The binder, a 119-residue nanobody, covered a surface of an alphaproteobacterial 8-oxo-dGTP diphosphatase formed mainly by a strand and the loop leading into it. All structures were computed, and changes in binding were judged from those models rather than measured at the bench.

Target sequence: MKVVAAILVYKEKILAFKRPFSSSNKHLSSKYEFPGGKIKNNELAIHAIRRELNEELEIDIENFKKYYETTFNYPEFKVDLTFYVSKIENLNFNLNAHTEYKLMTIKNLKNLDWLEADYEIIKHLEENGIDEYLS

Starting nanobody: QVQLVESGGGLVQPGGSLRLSCAASGSSFRVNSMGWYRQAPGEQRESVASMLRGGKTKYADSVKGRFTISRDNAKNTVALQMNSLKPEDTAVYYCHANFGGEEQMIKYWGQGTQVTVSS

The two are predicted to dock like this:
């Protein structure tokens, strides 16, 4: 499974998005994540992240930089994750897939209850920063 | 405390029109996005129409050309003009809005208003 996600940066802080409550998917319920989703058949990764942000936040972002790629192993399948970075200039967007967001400094990201698959990217952000990707 | 109050629902024949309205109150924060979701019996809630503070709109494919969203940012109100209504538009319609400051934004929901399209 191939997944894309976006690290959105506003005024040098990172947006973290909270998933809705789910009684059927407790491992996902009310956890924090970066917005994104599965790449569709015959879809380029950059098109997938643009589509997912339009669907989930109702914004159109053209400028993404590839930041980090990794693989996460669930018991029954693997997820290949590609993280993109984009700097945004305003917070004028909708929350179609999430119940809230928080703006976080990198040092405080670890204080949120992240999806298990996302702890690797949080550690990567802490160790490497993101400034080179904000030009 | 934030409250969203919907009005304008009701029973209408196919081909008819209704106008839903929603007012947001109880917060000193600016409202970023406002819009409408609907939920038919036994279905998941789905987005119908939304508008960002800057005026950008998004509509579900099933309502494009029939529904028009508008808002008054000064009064924190949003309206949905629903024309050419079909039986499949029957649902509870929920107003929603994003409230908060720059550090945190939370989505709030209204109580819902019933729209029934039946001959």
């Amino acid at each position: 499974m191939k997944v894309v996600a976006a690290i959105l940066v506003y005024k040098e802080k990172i947006l973290a998005f909270k998933r809705p409550f789910s009684s059927s998917n407790k491992h996902l319920s009310s956890k924090y994540e970066f917005p994104g989703g599965k790449i569709k058949n015959n879809e380029l990764a950059i098109h997938a992240i643009r589509r997912e942000l339009n669907e989930e936040l109702e914004i159109d972002i053209e400028n993404f930089k590839k930041y980090y790629e990794t693989t996460f192993n669930y018991p029954e399948f693997k997820v290949d994750l590609t993280f993109y970075v984009s700097k945004i200039e305003n917070l004028n967007f909708n929350l179609n897939a999430h119940t809230e967001y928080k703006l976080m400094t990198i040092k405080n990201l670890k204080n949120l209850d992240w999806l298990e698959a996302d702890y690797e990217i949080i550690k990567h952000l802490e160790e490497n920063g993101i400034d080179e990707y904000l030009s | 405390q934030v409250q969203l109050v919907e009005s304008g629902g009701g029973l209408v024949q196919p081909g008819g029109s209704l106008r839903l309205s929603c007012a947001a109150s109880g917060s000193s924060f600016r409202v970023n996005s406002m819009g409408w979701y609907r939920q038919a019996p036994g279905e998941q809630r789905e987005s119908v129409a939304s508008m960002l503070r800057g005026g950008k709109t998004k509509y579900a494919d099933s309502v494009k050309g029939r529904f028009t969203i508008s808002r008054d940012n000064a009064k924190n109100t949003v309206a949905l003009q629903m024309n050419s209504l079909k039986p499949e538009d029957t649902a509870v319609y929920y107003c929603h809005a994003n409230f908060g400051g720059e550090e945190q934004m939370i989505k709030y929901w209204g109580q819902g208003t019933q729209v029934t399209v039946s001959s």

Residues were numbered sequentially along each chain, without an antibody numbering scheme. At the start, CDR3 ran along the target's Thr99–Leu103 strand, all three CDRs touched its Leu91–Asn96 loop, and CDR2 also reached its Glu58. Every swap was in the nanobody, and each mutant was compared with the parent, the best design up to that point.

## Mutant 1

Ser50Ala/Arg53Tyr, both in CDR2, gave a large predicted loss. In the parent, Ser50 hydrogen-bonded to target Glu58 and the backbone of Arg53 to target Asn92. Alanine lacks the hydroxyl for the former bond, but the mutant could not be placed reliably on the target, and the effects of the swaps could not be separated.

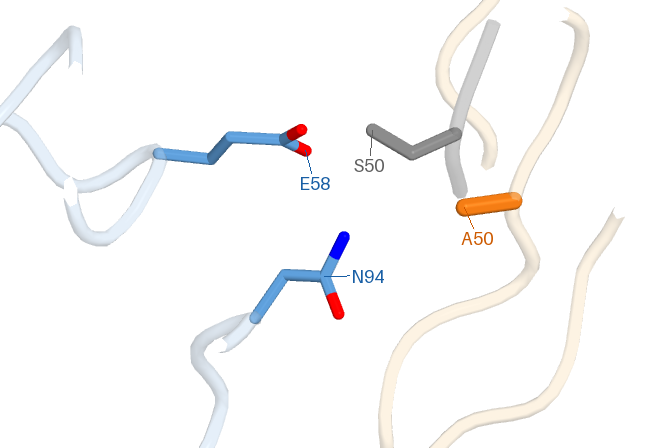
Ser50Ala near target Glu58 and Asn94, with the old side chain in gray, the new one in orange and target residues in blue. Throughout, dashed lines are the polar contacts of just the one model drawn; a bond that most other predictions lack is treated as absent in the text.

## Mutant 2

With Ser33Leu in CDR1, computed binding went down. Ser33 had rested against target Asn94 and hydrogen-bonded to it. Leucine cannot make that side-chain bond and may have been too bulky, although the modelled complex was too uncertain to show this.

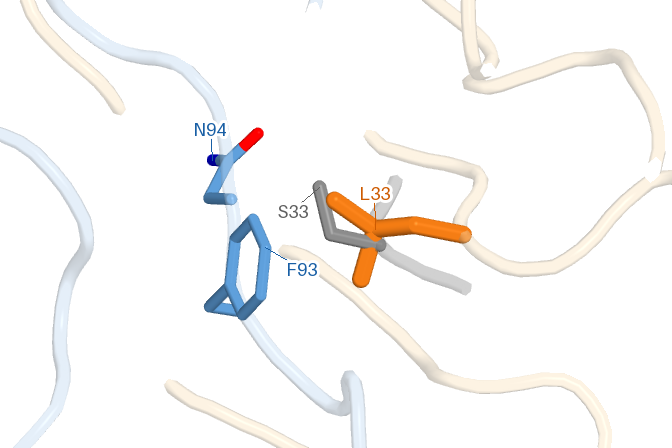
Ser33Leu beside target Phe93 and Asn94.

## Mutant 3

Predicted affinity was higher for Asn98Leu in CDR3, which became the parent. Asn98 had hydrogen-bonded to target Asn94 and the backbone of Phe93 while touching Leu95; leucine kept only the contact with Leu95. Elsewhere, Tyr37 and Lys58 lost hydrogen bonds to the target backbone, and Lys56 its salt bridge to target Asp60. A gain despite these losses suggested that a nonpolar neighbour suited target Leu95 better than an amide, which is costly to strip of water.

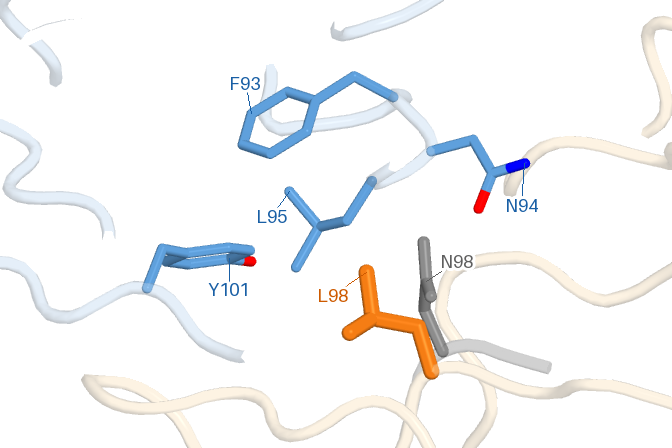
Asn98Leu among target Phe93, Asn94, Leu95 and Tyr101.

## Mutant 4

Gly54Asp in CDR2 brought a predicted gain and was carried forward. Glycine had only grazed target Asn92, whereas aspartate lay against it and formed a hydrogen bond, a natural pairing of carboxylate and amide. Binder Lys58 also regained hydrogen bonds to target Asn54.

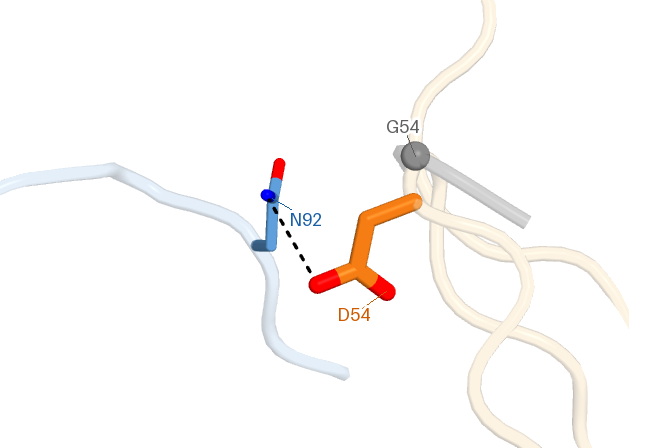
Gly54Asp next to target Asn92.

## Mutant 5

Met105Phe in CDR3 lowered predicted affinity. Like methionine, phenylalanine packed against target Tyr101 and paired with its backbone. The ring additionally reached target Leu91, but binder Lys107 lost its packing against target Thr99. The rigid side chain may have disturbed the fit of CDR3 along the strand.

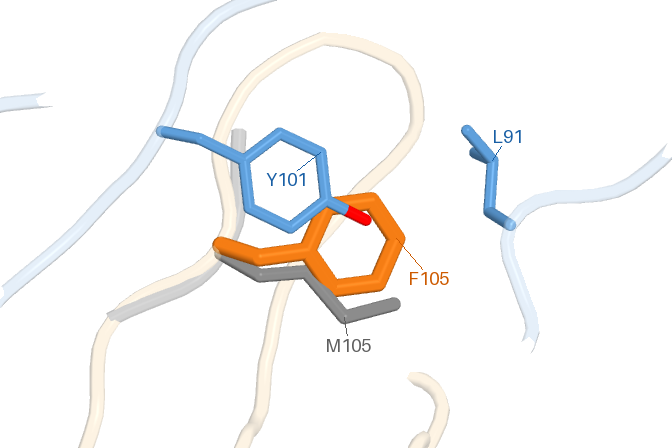
Met105Phe with target Leu91 and Tyr101.

## Mutant 6

Computed binding went up with Leu52Tyr/Met105Val, and both swaps entered the parent. In CDR2, Leu52 had lain against target Phe93 and Asn94; tyrosine covered Asn92 and Phe93 and hydrogen-bonded to Asn94. Val105 preserved methionine's contacts with target Tyr101, and its branched side chain is well suited to strands.

Binder Ser47 and Lys58 gained hydrogen bonds to target Glu58, and Ser50 to target Asn94, while in CDR1 Asn32 lost its bond to the target Leu91 backbone and Ser33 released Asn94. Neither swap was tested alone, so the gain belonged to the pair.

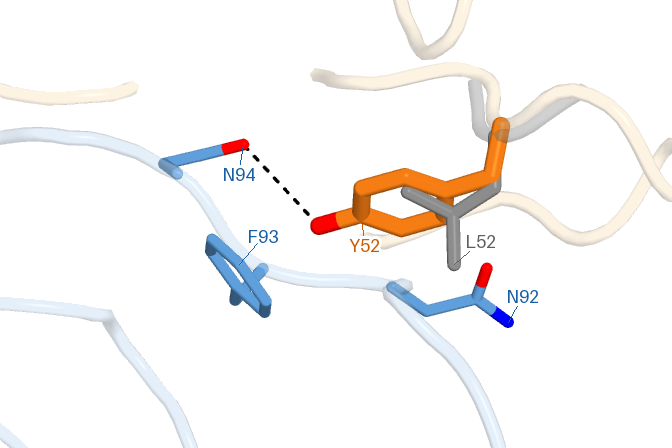
Leu52Tyr with target Asn92, Phe93 and Asn94, the old binder superimposed on the new pose.

## Mutant 7

Predicted affinity was much lower for Asp54Tyr. The aspartate's hydrogen bond to target Asn92 disappeared, and tyrosine found no consistent partner. The position appeared to favor a short hydrogen-bond acceptor over a large ring.

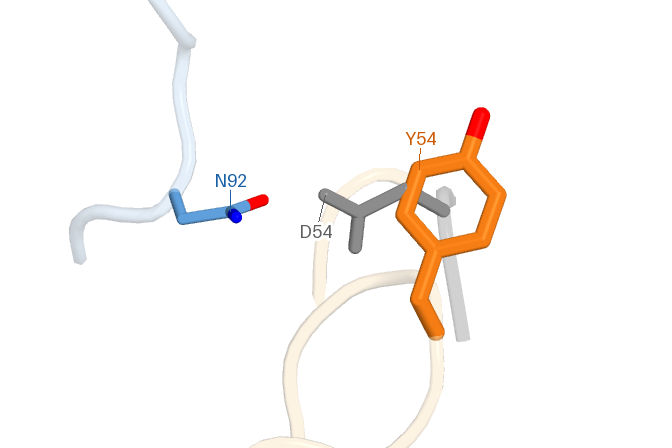
Asp54Tyr near target Asn92.

## Mutant 8

Ser50Gly/His96Arg produced a predicted loss. In CDR3, arginine hydrogen-bonded to target Asn94, which histidine had scarcely reached. Glycine, however, gave up Ser50's bond to that same residue and made no lasting contact. Loss of the hydroxyl, added flexibility or the new charge could each have been responsible.

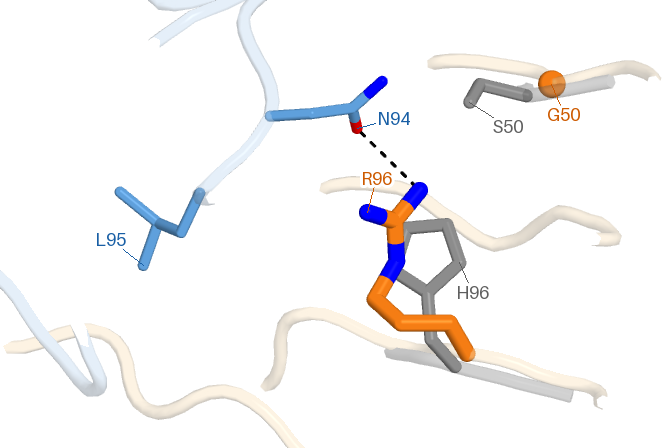
His96Arg and Ser50Gly near target Asn94 and Leu95.

## Mutant 9

With Gln104Ile/Val105Tyr in CDR3, computed binding fell. Isoleucine still touched target Lys102 but could not reproduce glutamine's hydrogen bond to target Glu100. Tyr105 made the same contacts with target Tyr101 as valine, and binder Asn32 recovered its bond to the target Leu91 backbone. The missing glutamine bond was a plausible cause, as was the ring at 105, given the result with phenylalanine.

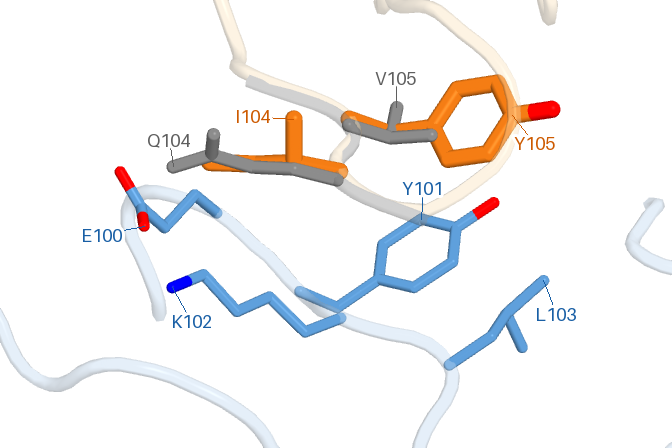
Val105Tyr and Gln104Ile along target Glu100, Tyr101, Lys102 and Leu103.

## Mutant 10

Tyr52Asp caused a large predicted loss. Tyrosine had covered target Asn92 and Phe93 and hydrogen-bonded to Asn94, and without it no trustworthy binding arrangement emerged. Aspartate probably offered too little nonpolar surface, and its charge may have been unwelcome near target Glu58.

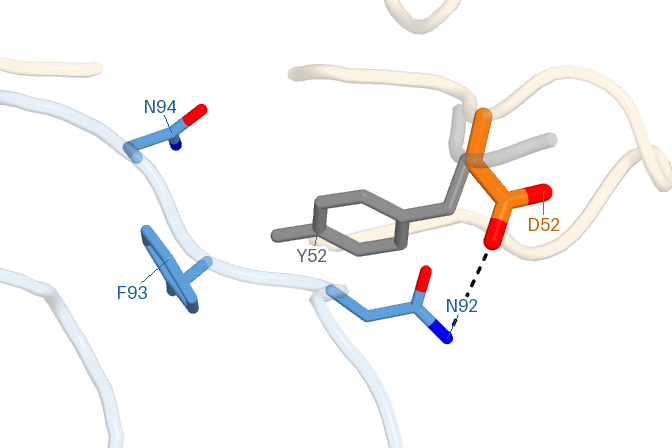
Tyr52Asp beside target Asn92, Phe93 and Asn94.

## Mutant 11

For Lys58Arg/His96Tyr, predicted affinity was higher, and this mutant became the parent. Binder Lys58, in CDR2, had hydrogen-bonded to the backbone of target Glu58; arginine lay against that residue and formed a salt bridge with its carboxylate. Tyr96 both packed against and hydrogen-bonded to target Asn94, which histidine had only brushed.

Around them, Ser50 switched from target Asn94 to Glu58, Tyr52 also bonded to Glu58, and framework Tyr37 bonded to Asn94, while Lys107 lost a bond to the target His98 backbone. Fuller engagement of Glu58 and Asn94 probably explained the gain, though the share of each swap was unknown.

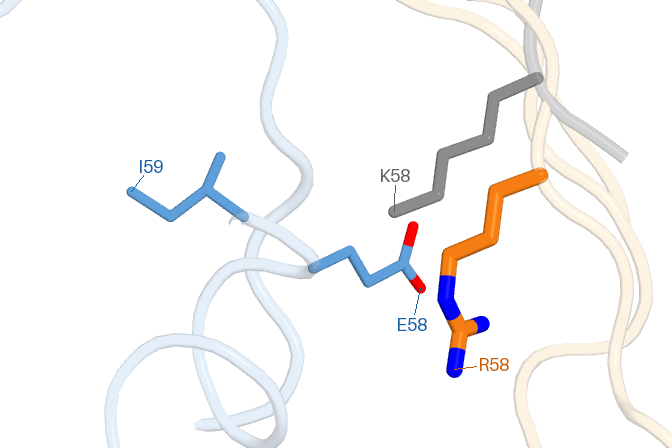
Lys58Arg with target Glu58 and Ile59.

## Mutant 12

Computed binding dropped sharply with Asp54Asn/Lys107Arg, although both swaps were conservative. Asn54 still touched target Asn92 but no longer hydrogen-bonded to it. In CDR3, Arg107 kept lysine's bonds to the backbone of target Leu95 and Thr99 and added one to that of His98, but lost the bond to Asn94 and the packing against Leu95. Either set of losses could have mattered.

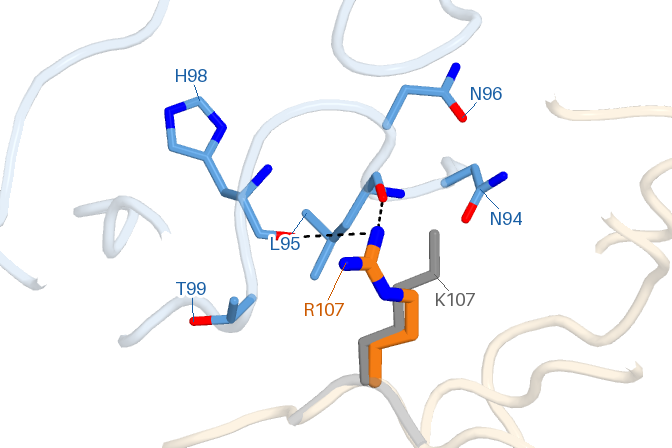
Lys107Arg among target Asn94, Leu95, Asn96, His98 and Thr99.

## Mutant 13

Asn32Met in CDR1 left predicted affinity essentially unchanged and was not kept. A hydrogen bond to target Tyr101 was exchanged for nonpolar contact with target Leu91, apparently an even trade.

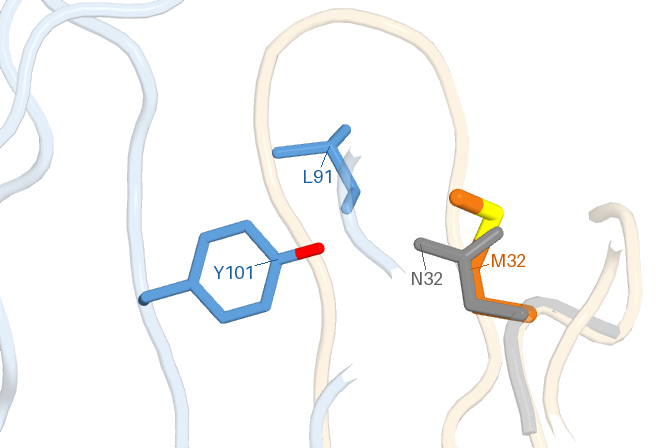
Asn32Met with target Leu91 and Tyr101.

## Mutant 14

A predicted loss followed Ser50Thr/Leu98Met. Despite retaining a hydroxyl, Thr50 lost serine's bond to target Glu58 and only skimmed Asn94; Tyr52 lost its bond to Glu58 as well. Met98 stayed on target Leu95 but touched Tyr101 in place of Asn94, which binder Tyr37 now packed against. The thinner network around Glu58 was a likely cause, although methionine may have contributed.

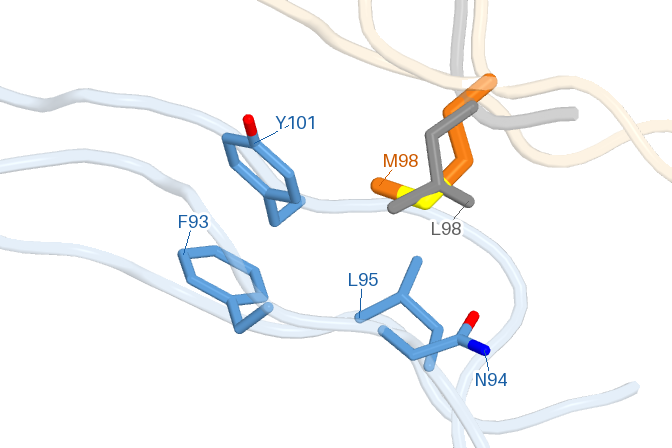
Leu98Met among target Phe93, Asn94, Leu95 and Tyr101.

## Mutant 15

Glu102Tyr in CDR3 made predicted affinity much lower. In the parent, the glutamate made only slight contact with target Leu103. Tyrosine reached target Leu81, Ala117 and Asp118, hydrogen-bonding to the last, but the nanobody shifted, and Ser50, Tyr52 and Arg58 all lost their polar links to target Glu58. The new patch seemed a poor substitute for that anchor.

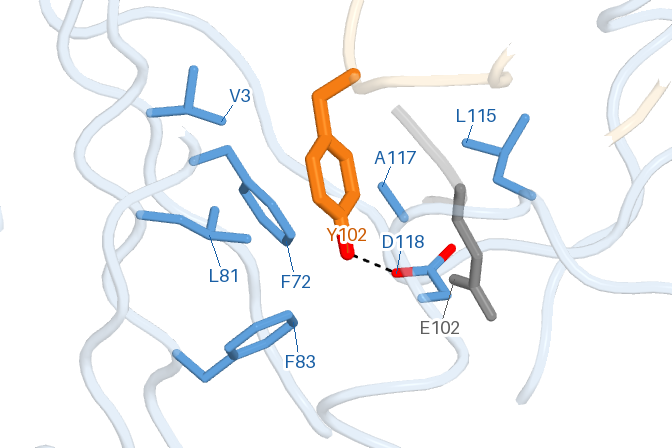
Glu102Tyr with target Val3, Phe72, Leu81, Phe83, Leu115, Ala117 and Asp118, the old binder superimposed on the new pose.

## Mutant 16

Computed binding went down steeply for Tyr52His/Leu98Gln. Histidine touched and hydrogen-bonded to target Asn92 but lacked tyrosine's contacts with Phe93 and Glu58. Gln98 bonded to the backbone of target Phe93 and Leu95 and still lay against Leu95, though no longer against Asn94. Binder Glu103 gained a salt bridge to target Lys13, and Gln104 packed against target Glu100. The added polar bonds apparently did not repay the lost packing and Glu58 contact, but neither swap was isolated.

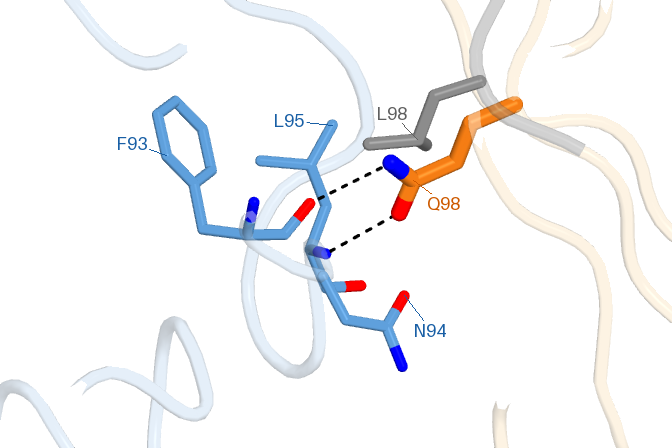
Leu98Gln with target Phe93, Asn94 and Leu95.

## Mutant 17

Leu98Arg resulted in a large predicted loss. Leucine had nestled against target Asn94 and Leu95, and with arginine the nanobody's position became uncertain. A long, charged side chain was probably hard to accommodate where a compact nonpolar one had done best.

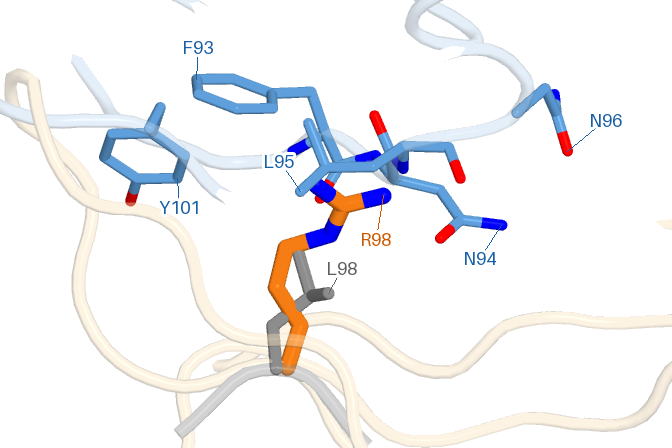
Leu98Arg near target Phe93, Asn94, Leu95, Asn96 and Tyr101, the variant superimposed on the earlier design's pose.

## The best design and the target's preferences

Mutant 11 was the best overall, carrying Leu52Tyr/Gly54Asp/Lys58Arg/His96Tyr/Asn98Leu/Met105Val. Its predicted affinity was far higher than that of the starting nanobody, and its interface was modelled with confidence.

Final nanobody: QVQLVESGGGLVQPGGSLRLSCAASGSSFRVNSMGWYRQAPGEQRESVASMYRDGKTRYADSVKGRFTISRDNAKNTVALQMNSLKPEDTAVYYCYALFGGEEQVIKYWGQGTQVTVSS

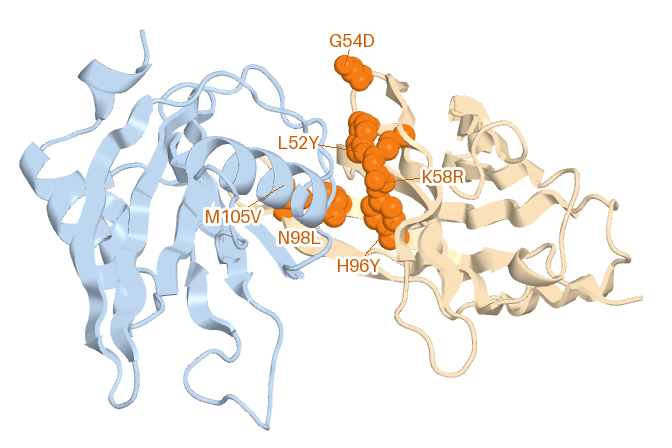
The whole final complex, with the target in pale blue, the binder in pale orange and side chains that differ from the start as orange spheres.

Against the target's loop, the predictions favored leucine at binder position 98 beside Leu95, and aspartate at 54 to hydrogen-bond with Asn92. Tyrosines at 52 and 96, each introduced as part of a pair, combined packing with hydrogen bonding, the former covering Asn92 and Phe93 and the latter Asn94. Target Glu58 was best served by a cluster of donors from binder Ser47, Ser50, Tyr52 and Arg58. Along the target's strand, the favored CDR3 paired backbone to backbone through Glu103, Val105 and Lys107, with Gln104 bonding to target Glu100 and Lys107 also holding target Asn94 and Leu95.

The predictions disfavored polar or charged side chains at binder position 98, aspartate at 52, aromatic rings at 54, 102 and 105, and, in the starting design, leucine at 33. Every replacement of Ser50 also lowered computed binding, though always alongside another swap. Position 32 tolerated either asparagine or methionine. Overall, the models favored keeping the Glu58 network and the loop packing intact over reaching for new contacts at their expense.